# Refining a minibinder against a bacterial CBS domain-containing protein

The starting design was a 71-residue helical minibinder that lay against a bacterial CBS domain-containing protein mainly through its third and fourth helices.

Target sequence: MTDLVRVTDVMTHSIHKIARTATVQDAIDMMRGHTTGSLAVERRDKNDEYGLISVSDIAAKVMAEDRSPDRVNVYEVMSKPVITVHGDMDIRYAMRLLTKFHVSRAMVLDEKREPMGIVTLRDMVFRPYEV

Starting design: DEEEKENKRVAKIKKKLQKYLEKGDDKKFYKLVAKEYKKSKSNSRDFIIRILSFAFSRAKPGFVEKFLNSN

This is the structural model for those sequences.
């Protein structure tokens, strides 16, 4: 029998928010303080979309380019748009969606359309065998 | 500029999708998402991601499966 595994069953159940105008240094400090590799980037208003800043964004767009993290704002290097999904989605379809668009992670929104977590291809590949 | 034009196109489509959700018109909701997806030659990758992310995070259960199996 094949059991349904949903995004919420394997995702990281928390995500911290950072202001668009915070520095990349602020993002690094927050990631270190919360032991996380990703932060949600605040919307400009309710009609806007959340962004995502990750360790890979910082590595590729700031540090590899020899830019100073304290002189770069998060909005300049964040990933946006970000694939977003429901927590109830079957991980097989979530993986298909992520691979179709060549991304490794998606933001998970709650019923109020607020960020509730992050799910990655790694989460989905490894977690089913641990349950 | 071109980014502002894309933002307005996205906002217009999101407004229609939200209206269909509120009315429970699943058929028109699906058709609009599929129509914009099939315009991938005309629409940028980022535009398509914005529309799909809006739809997939808000749609009723089963929408994603139906959409991905058909497209």
């Amino acid at each position: 029998m094949t059991d349904l595994v949903r995004v919420t069953d394997v995702m990281t159940h928390s995500i911290h928010k950072i202001a668009r105008t915070a520095t990349v240094q602020d993002a690094i400090d927050m990631m270190r303080g919360h032991t996380t590799g990703s932060l949600a980037v605040e919307r400009r208003d309710k009609n806007d979309e959340y962004g995502l800043i990750s360790v890979s964004d910082i590595a590729a767009k700031v540090m590899a380019e020899d830019r100073s993290p304290d002189r770069v704002n998060v909005y300049e290097v964040m990933s946006k748009p970000v694939i977003t999904v429901h927590g109830d989605m079957d991980i097989r379809y979530a993986m298909r969606l992520l691979t179709k668009f060549h991304v490794s992670r998606a933001m998970v929104l709650d019923e109020k359309r607020e960020p509730m977590g992050i799910v990655t291809l790694r989460d989905m590949v490894f977690r089913p065998y641990e349950v | 500029d071109e980014e502002e034009k894309e933002n307005k196109r996205v906002a217009k489509i999101k407004k229609k999708l939200q209206k269909y959700l509120e009315k429970g018109d699943d058929k028109k909701f699906y058709k609009l998402v599929a129509k914009e997806y099939k315009k991938s030659k005309s629409n940028s990758r980022d535009f398509i991601i914005r529309i799909l992310s809006f739809a997939f995070s808000r749609a009723k259960p089963g929408f994603v499966e139906k959409f991905l199996n058909s497209n």

Helix 3 set Ile48, Ile49 and Leu52 against target Phe101, and Phe56 against target Met89 and Leu97, while Ser53 hydrogen-bonded to the backbone of target Val82 and Thr84. Helix 4 covered target Tyr93, and Lys14 and Arg50 formed salt bridges with target Glu49.

Every structure and binding effect here was computed rather than measured. Each variant was made from the best design so far, called the template. Residues belong to the binder unless marked as the target's.

## Variant 1

With p.Ile48Leu/p.Ser53Lys in helix 3, the design was expected to be a weaker binder. It could not be placed reliably on the target. Lysine may have been too long to replace the serine hydroxyl against the target backbone.

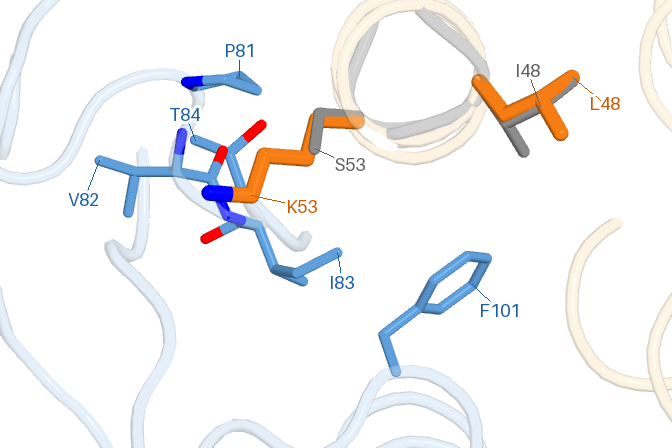
Mutations p.Ile48Leu/p.Ser53Lys overlaid on the template's pose, with old side chains gray, new ones orange, and target residues, including Thr84 and Phe101, blue. Only one of the repeated predictions is pictured each time, with dashes for its possible hydrogen bonds; the text follows the consensus of the predictions, so the two can differ.

## Variant 2

The pair p.Gln18Glu/p.Arg58His was expected to give a stronger binder and became the template. In helix 3, Arg58 had sat near the similarly positive target Arg113, whereas His58 hydrogen-bonded to it. Glu18 in helix 1 just reached the same arginine. Relief of charge repulsion probably helped.

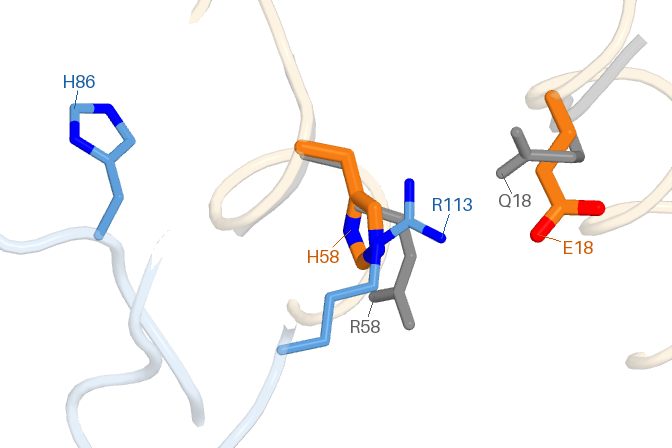
Mutations p.Gln18Glu/p.Arg58His with target His86 and Arg113.

## Variant 3

A weaker binder was expected from p.Arg45Lys/p.Glu65Val. Lys45 in helix 3 kept the hydrogen bond to the backbone of target Phe101, and Val65 in helix 4 still touched target Tyr93. However, Asn69 lost its hydrogen bond and packing with that tyrosine, suggesting an indirect cost.

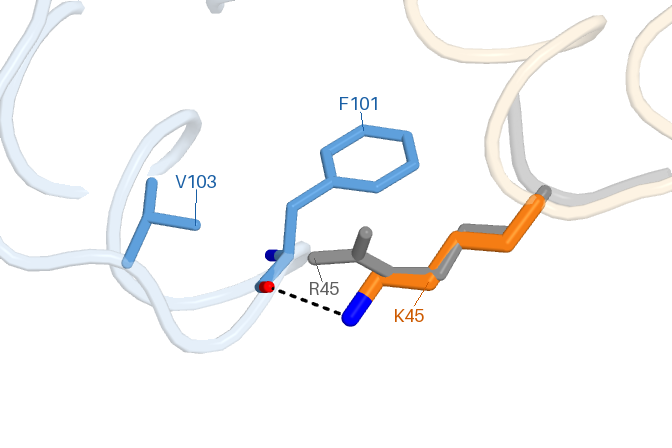
Mutation p.Arg45Lys with target Phe101 and Val103.

## Variant 4

Carrying p.Arg45Phe/p.Ser57Pro/p.Glu65Met, this variant was expected to be a much weaker binder. No dependable complex emerged. Phenylalanine cannot supply the side-chain hydrogen bond of Arg45, and proline, lacking an amide hydrogen, may have distorted helix 3.

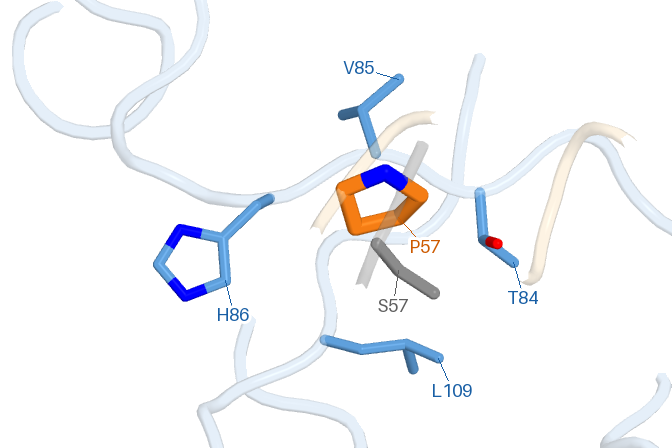
Mutation p.Ser57Pro with target Thr84, His86 and Leu109.

## Variant 5

In helix 3, p.Arg50Val/p.Ser53Ala/p.Ser57Ala was expected to yield a weaker binder. Val50 kept its packing but lost the salt bridge to target Glu49, and Ala53 gave up the serine's hydrogen bonds. Ala57 touched target Arg113, to which His58 no longer hydrogen-bonded. Nonpolar contact apparently did not repay these polar losses.

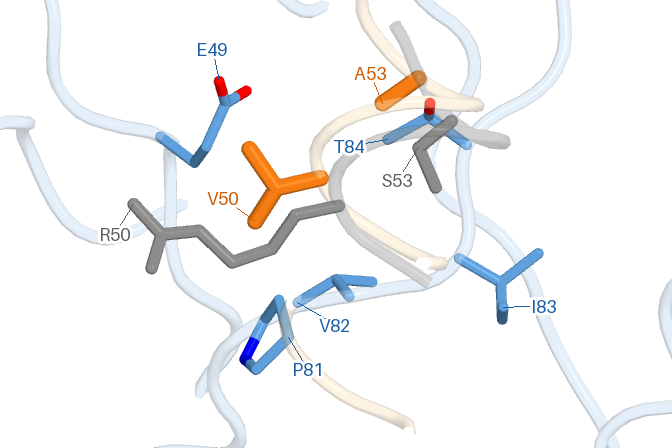
Mutations p.Arg50Val/p.Ser53Ala with target Glu49, Val82 and Thr84.

## Variant 6

After p.Arg50Lys/p.Ser53Glu/p.Asn69Phe, a much weaker binder was expected. Its position on the target was uncertain. Lys50 preserved the positive charge, but glutamate probably suited the backbone-facing site of Ser53 poorly, and phenylalanine could not reproduce Asn69's hydrogen bonds to target Tyr93 and Arg96.

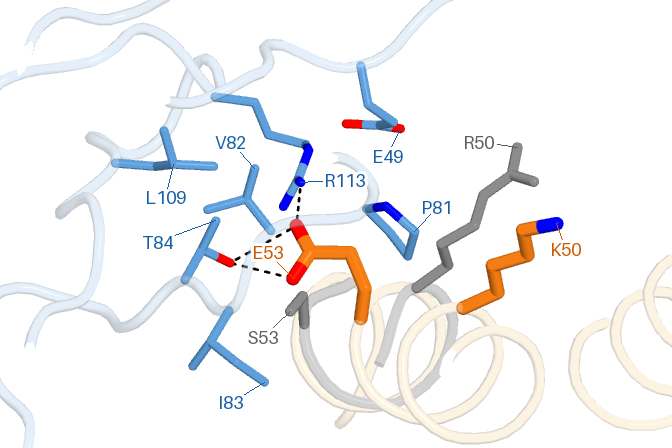
Mutations p.Arg50Lys/p.Ser53Glu with target Glu49, Val82 and Thr84.

## Variant 7

The combination p.Glu3Arg/p.Arg45Phe/p.Arg50Ile was expected to make a much weaker binder. No trustworthy pose was found. Glu3 in helix 1 had made no lasting contact, so losing the polar interactions of both arginines seemed the likelier cause.

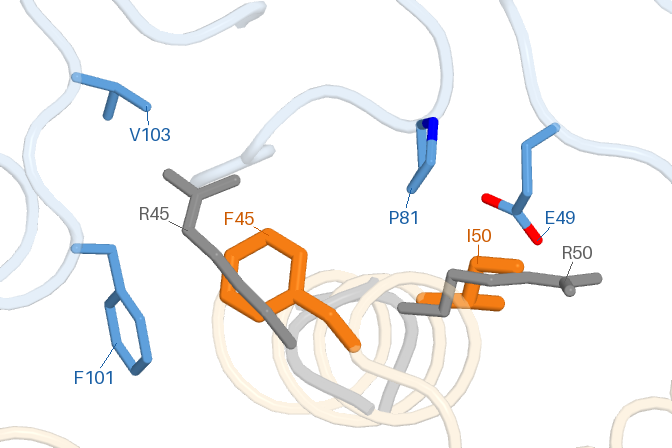
Mutations p.Arg45Phe/p.Arg50Ile with target Glu49, Pro81 and Phe101.

## Variant 8

With p.Lys15Glu/p.Ser42Gly/p.Asp46Asn, the design was expected to be a comparable binder, and the template stayed unchanged. Position 15 in helix 1 and loop position 42 remained off the interface. Asn46 rested on target Pro81 as the similarly sized aspartate had.

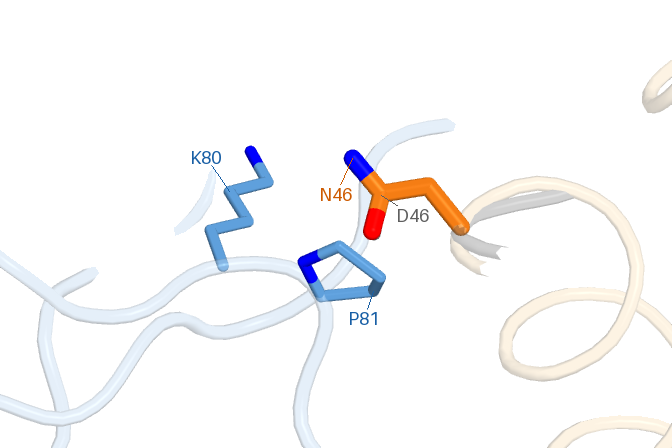
Mutation p.Asp46Asn with target Lys80 and Pro81.

## Variant 9

Mutations p.Lys14Glu/p.Asp46Tyr/p.Ser53Leu were expected to produce a weaker binder. Reversing the charge at position 14 in helix 1 removed a salt bridge to target Glu49, and Leu53 touched target Thr84 without the serine's hydrogen bonds. New contacts, including Tyr46 against target Lys80, apparently fell short of compensating.

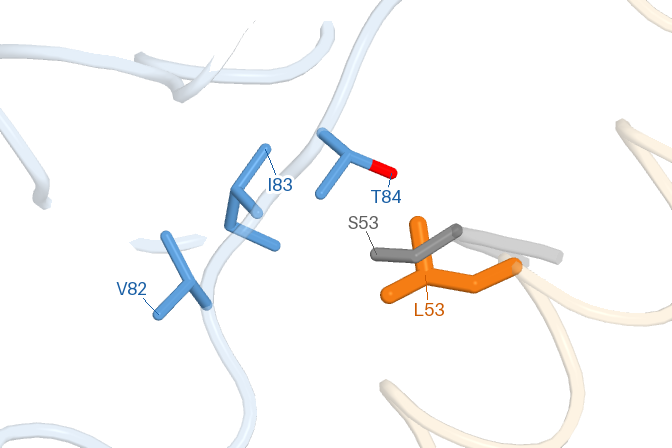
Mutation p.Ser53Leu with target Val82, Ile83 and Thr84.

## Variant 10

In helix 4, p.Val64Ala/p.Leu68Phe/p.Asn69Asp was expected to yield a stronger binder, and all three mutations were carried forward. Leu68 had touched target Tyr93, while the broader Phe68 also reached target Arg96 and Leu97. Ala64 kept contact with target Met89 and added target Tyr93, although Asp69 lost the asparagine's hydrogen bonds.

Helix 3 gained hydrogen bonds between the backbones of Phe56 and target His86, and from Ser57 to target Thr84. Shrinking one side chain while enlarging another may have seated both helices better.

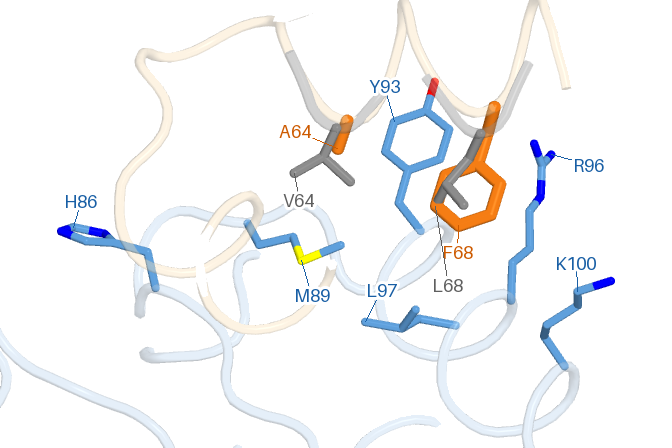
Mutations p.Val64Ala/p.Leu68Phe with target Met89, Tyr93, Arg96 and Leu97.

## Variant 11

A much weaker binder was expected from p.Glu18Trp/p.Arg50Val/p.Phe56Ile. The salt bridge that Glu18 had by now formed with target Arg113 disappeared, as did that between Arg50 and target Glu49. Ile56 still met target Met89 and Leu97, but without the backbone hydrogen bond to target His86. Any of these losses could have contributed.

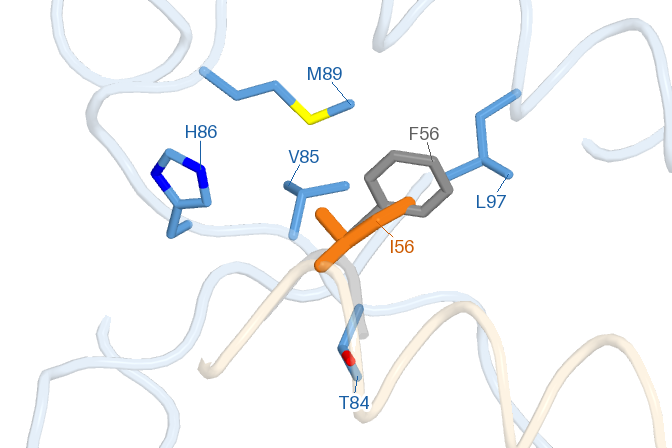
Mutation p.Phe56Ile with target His86, Met89 and Leu97.

## Variant 12

The design bearing p.Leu52Tyr/p.Phe56Tyr/p.Ala64Glu was expected to be a much weaker binder. The contacts did not readily explain this: Tyr52 reached more of the target, Tyr56 kept the phenylalanine's interactions, and Glu64 added hydrogen bonds, though Phe68 left target Leu97. Burying polar groups against a hydrophobic surface may have been costly.

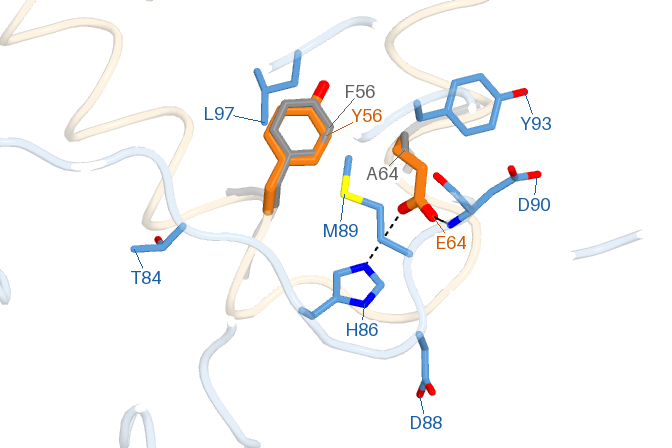
Mutations p.Phe56Tyr/p.Ala64Glu with target His86, Met89 and Tyr93.

## Variant 13

Introducing p.Lys14Arg/p.Ser57Phe/p.Glu65Asp was expected to give a weaker binder. Arg14 lost the salt bridge to target Glu49 and lay near the positive target Arg113. Phe57 gave up the hydrogen bond to target Thr84, and its bulk may explain why Ser53 also lost hydrogen bonds. Asp65 gained one to target Tyr93.

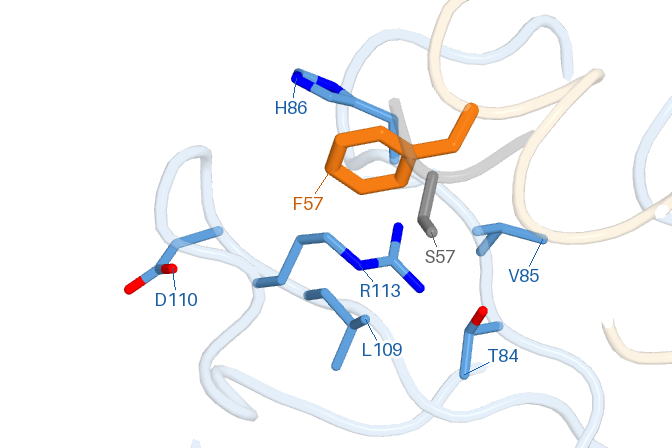
Mutation p.Ser57Phe with target Thr84, Leu109 and Arg113.

## Variant 14

With p.Arg50Ala/p.Phe54Pro/p.Phe56Lys, a much weaker binder was expected. No convincing binding arrangement remained. Plausible causes included removing a salt bridge, putting proline inside helix 3, and offering a charge to the hydrophobic target Met89 and Leu97.

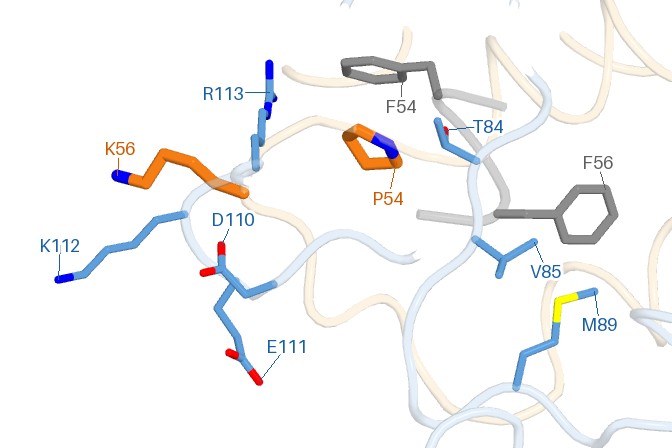
Mutations p.Phe54Pro/p.Phe56Lys overlaid on the template's pose, with target Met89 and Arg113.

## Variant 15

The pair p.Phe56Tyr/p.Glu65Ser was expected to make a much weaker binder. Contacts offered little explanation, since Tyr56 retained its predecessor's interactions and Ser65 still touched target Tyr93. Together with variant 12, this suggested that a hydroxyl was unwelcome at position 56, although that mutation was never tested alone.

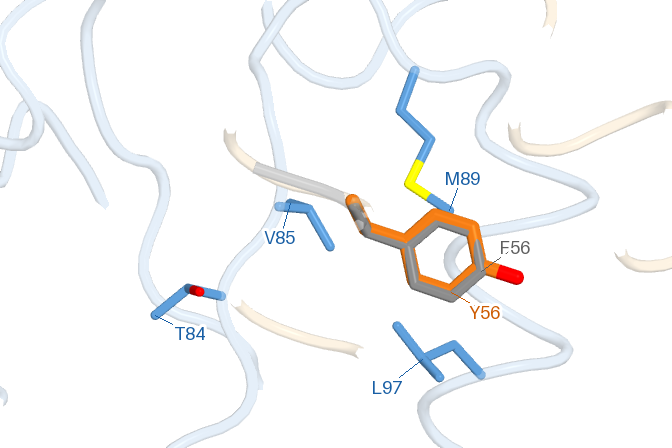
Mutation p.Phe56Tyr with target Val85, Met89 and Leu97.

## Variant 16

Carrying p.Ser57His/p.Ala64Ile/p.Glu65Trp, this variant was expected to be a weaker binder. Ile64 and Trp65 stayed on target Tyr93, but position 64 left target Met89. His57 lost the hydrogen bond to target Thr84, and Ser53 shed the same contacts as in variant 13, again suggesting crowding by a ring at position 57.

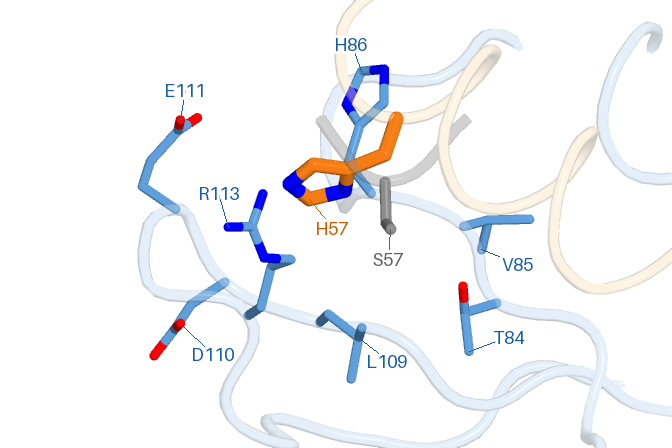
Mutation p.Ser57His with target Thr84, His86 and Leu109.

## Variant 17

A stronger binder was expected from p.Tyr37Asp/p.Glu65Gln/p.Ser70Asn, which became the template. In helix 2, Asp37 replaced the tyrosine's hydrogen bond and packing against target Lys100 with a salt bridge. Leu52 gained contact with target Leu97 and Lys100, while Ala64 left target Met89. Gln65 stayed on target Tyr93 and position 70 remained off the interface, making charge pairing a plausible but unproven explanation.

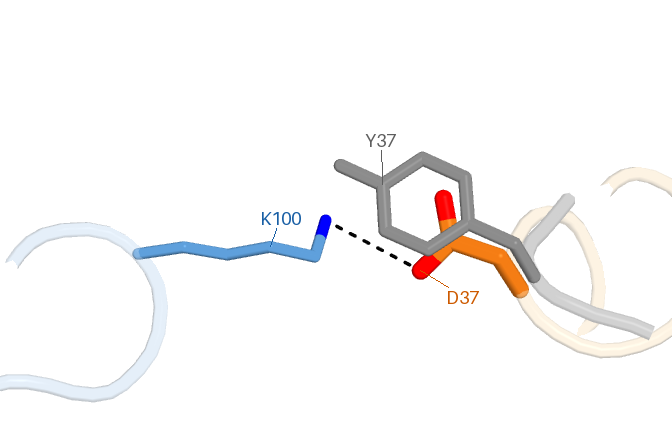
Mutation p.Tyr37Asp with target Lys100.

## Variant 18

In helix 4, p.Ala64Met/p.Asp69Leu was expected to produce a much weaker binder. Met64 touched target Met89 instead of target Tyr93, and Leu69 lost the aspartate's faint contacts. The salt bridge from Glu18 to target Arg113 also vanished, so the longer methionine may have shifted the binder.

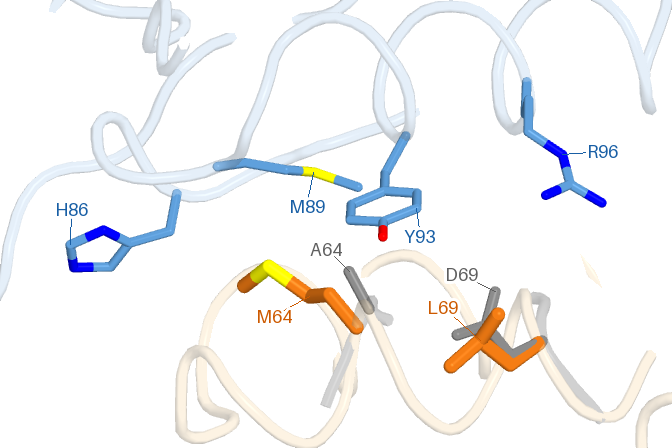
Mutations p.Ala64Met/p.Asp69Leu with target Met89, Tyr93 and Arg96.

## Variant 19

After p.Leu52Phe/p.Phe56Arg, the design was expected to be a much weaker binder. Its placement was unresolved. Both original side chains had lain against target Leu97, where extra bulk and a buried charge were probably hard to accommodate.

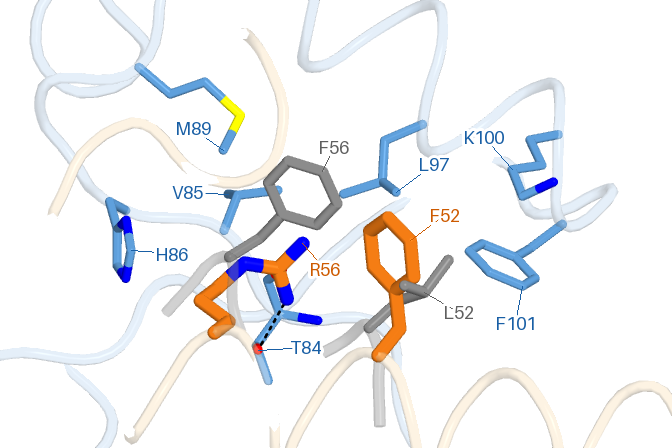
Mutations p.Leu52Phe/p.Phe56Arg with target Met89, Leu97 and Phe101.

## The resulting design

Variant 17 was the best overall and was expected to be a much stronger binder than the starting design. It combined p.Gln18Glu/p.Tyr37Asp/p.Arg58His/p.Val64Ala/p.Glu65Gln/p.Leu68Phe/p.Asn69Asp/p.Ser70Asn.

Final sequence: DEEEKENKRVAKIKKKLEKYLEKGDDKKFYKLVAKEDKKSKSNSRDFIIRILSFAFSHAKPGFAQKFFDNN

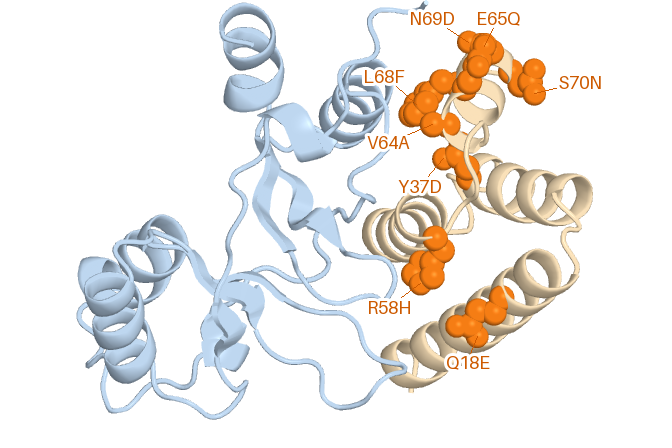
The final complex, with the target pale blue, the binder pale orange, and side chains that differ from the start as orange spheres.

## What this target wants from a binder

Because mutations always came in groups, these preferences are inferences. The predictions favored a hydrophobic center, with Ile48, Ile49 and Leu52 around target Phe101, and Phe56 on target Met89 and Leu97. They favored small serines at positions 53 and 57 beside target Thr84, and a small Ala64 with an aromatic Phe68 over target Tyr93.

Around that center, they favored complementary polar groups: Lys14 and Arg50 for target Glu49, Glu18 and His58 for target Arg113, Asp37 for target Lys100, and Arg45 for the backbone of target Phe101.

They disfavored variants that replaced Ser53 or Phe56, enlarged position 57 or 64, put proline in helix 3, broke the salt bridges to target Glu49, or brought positive charge near target Arg113.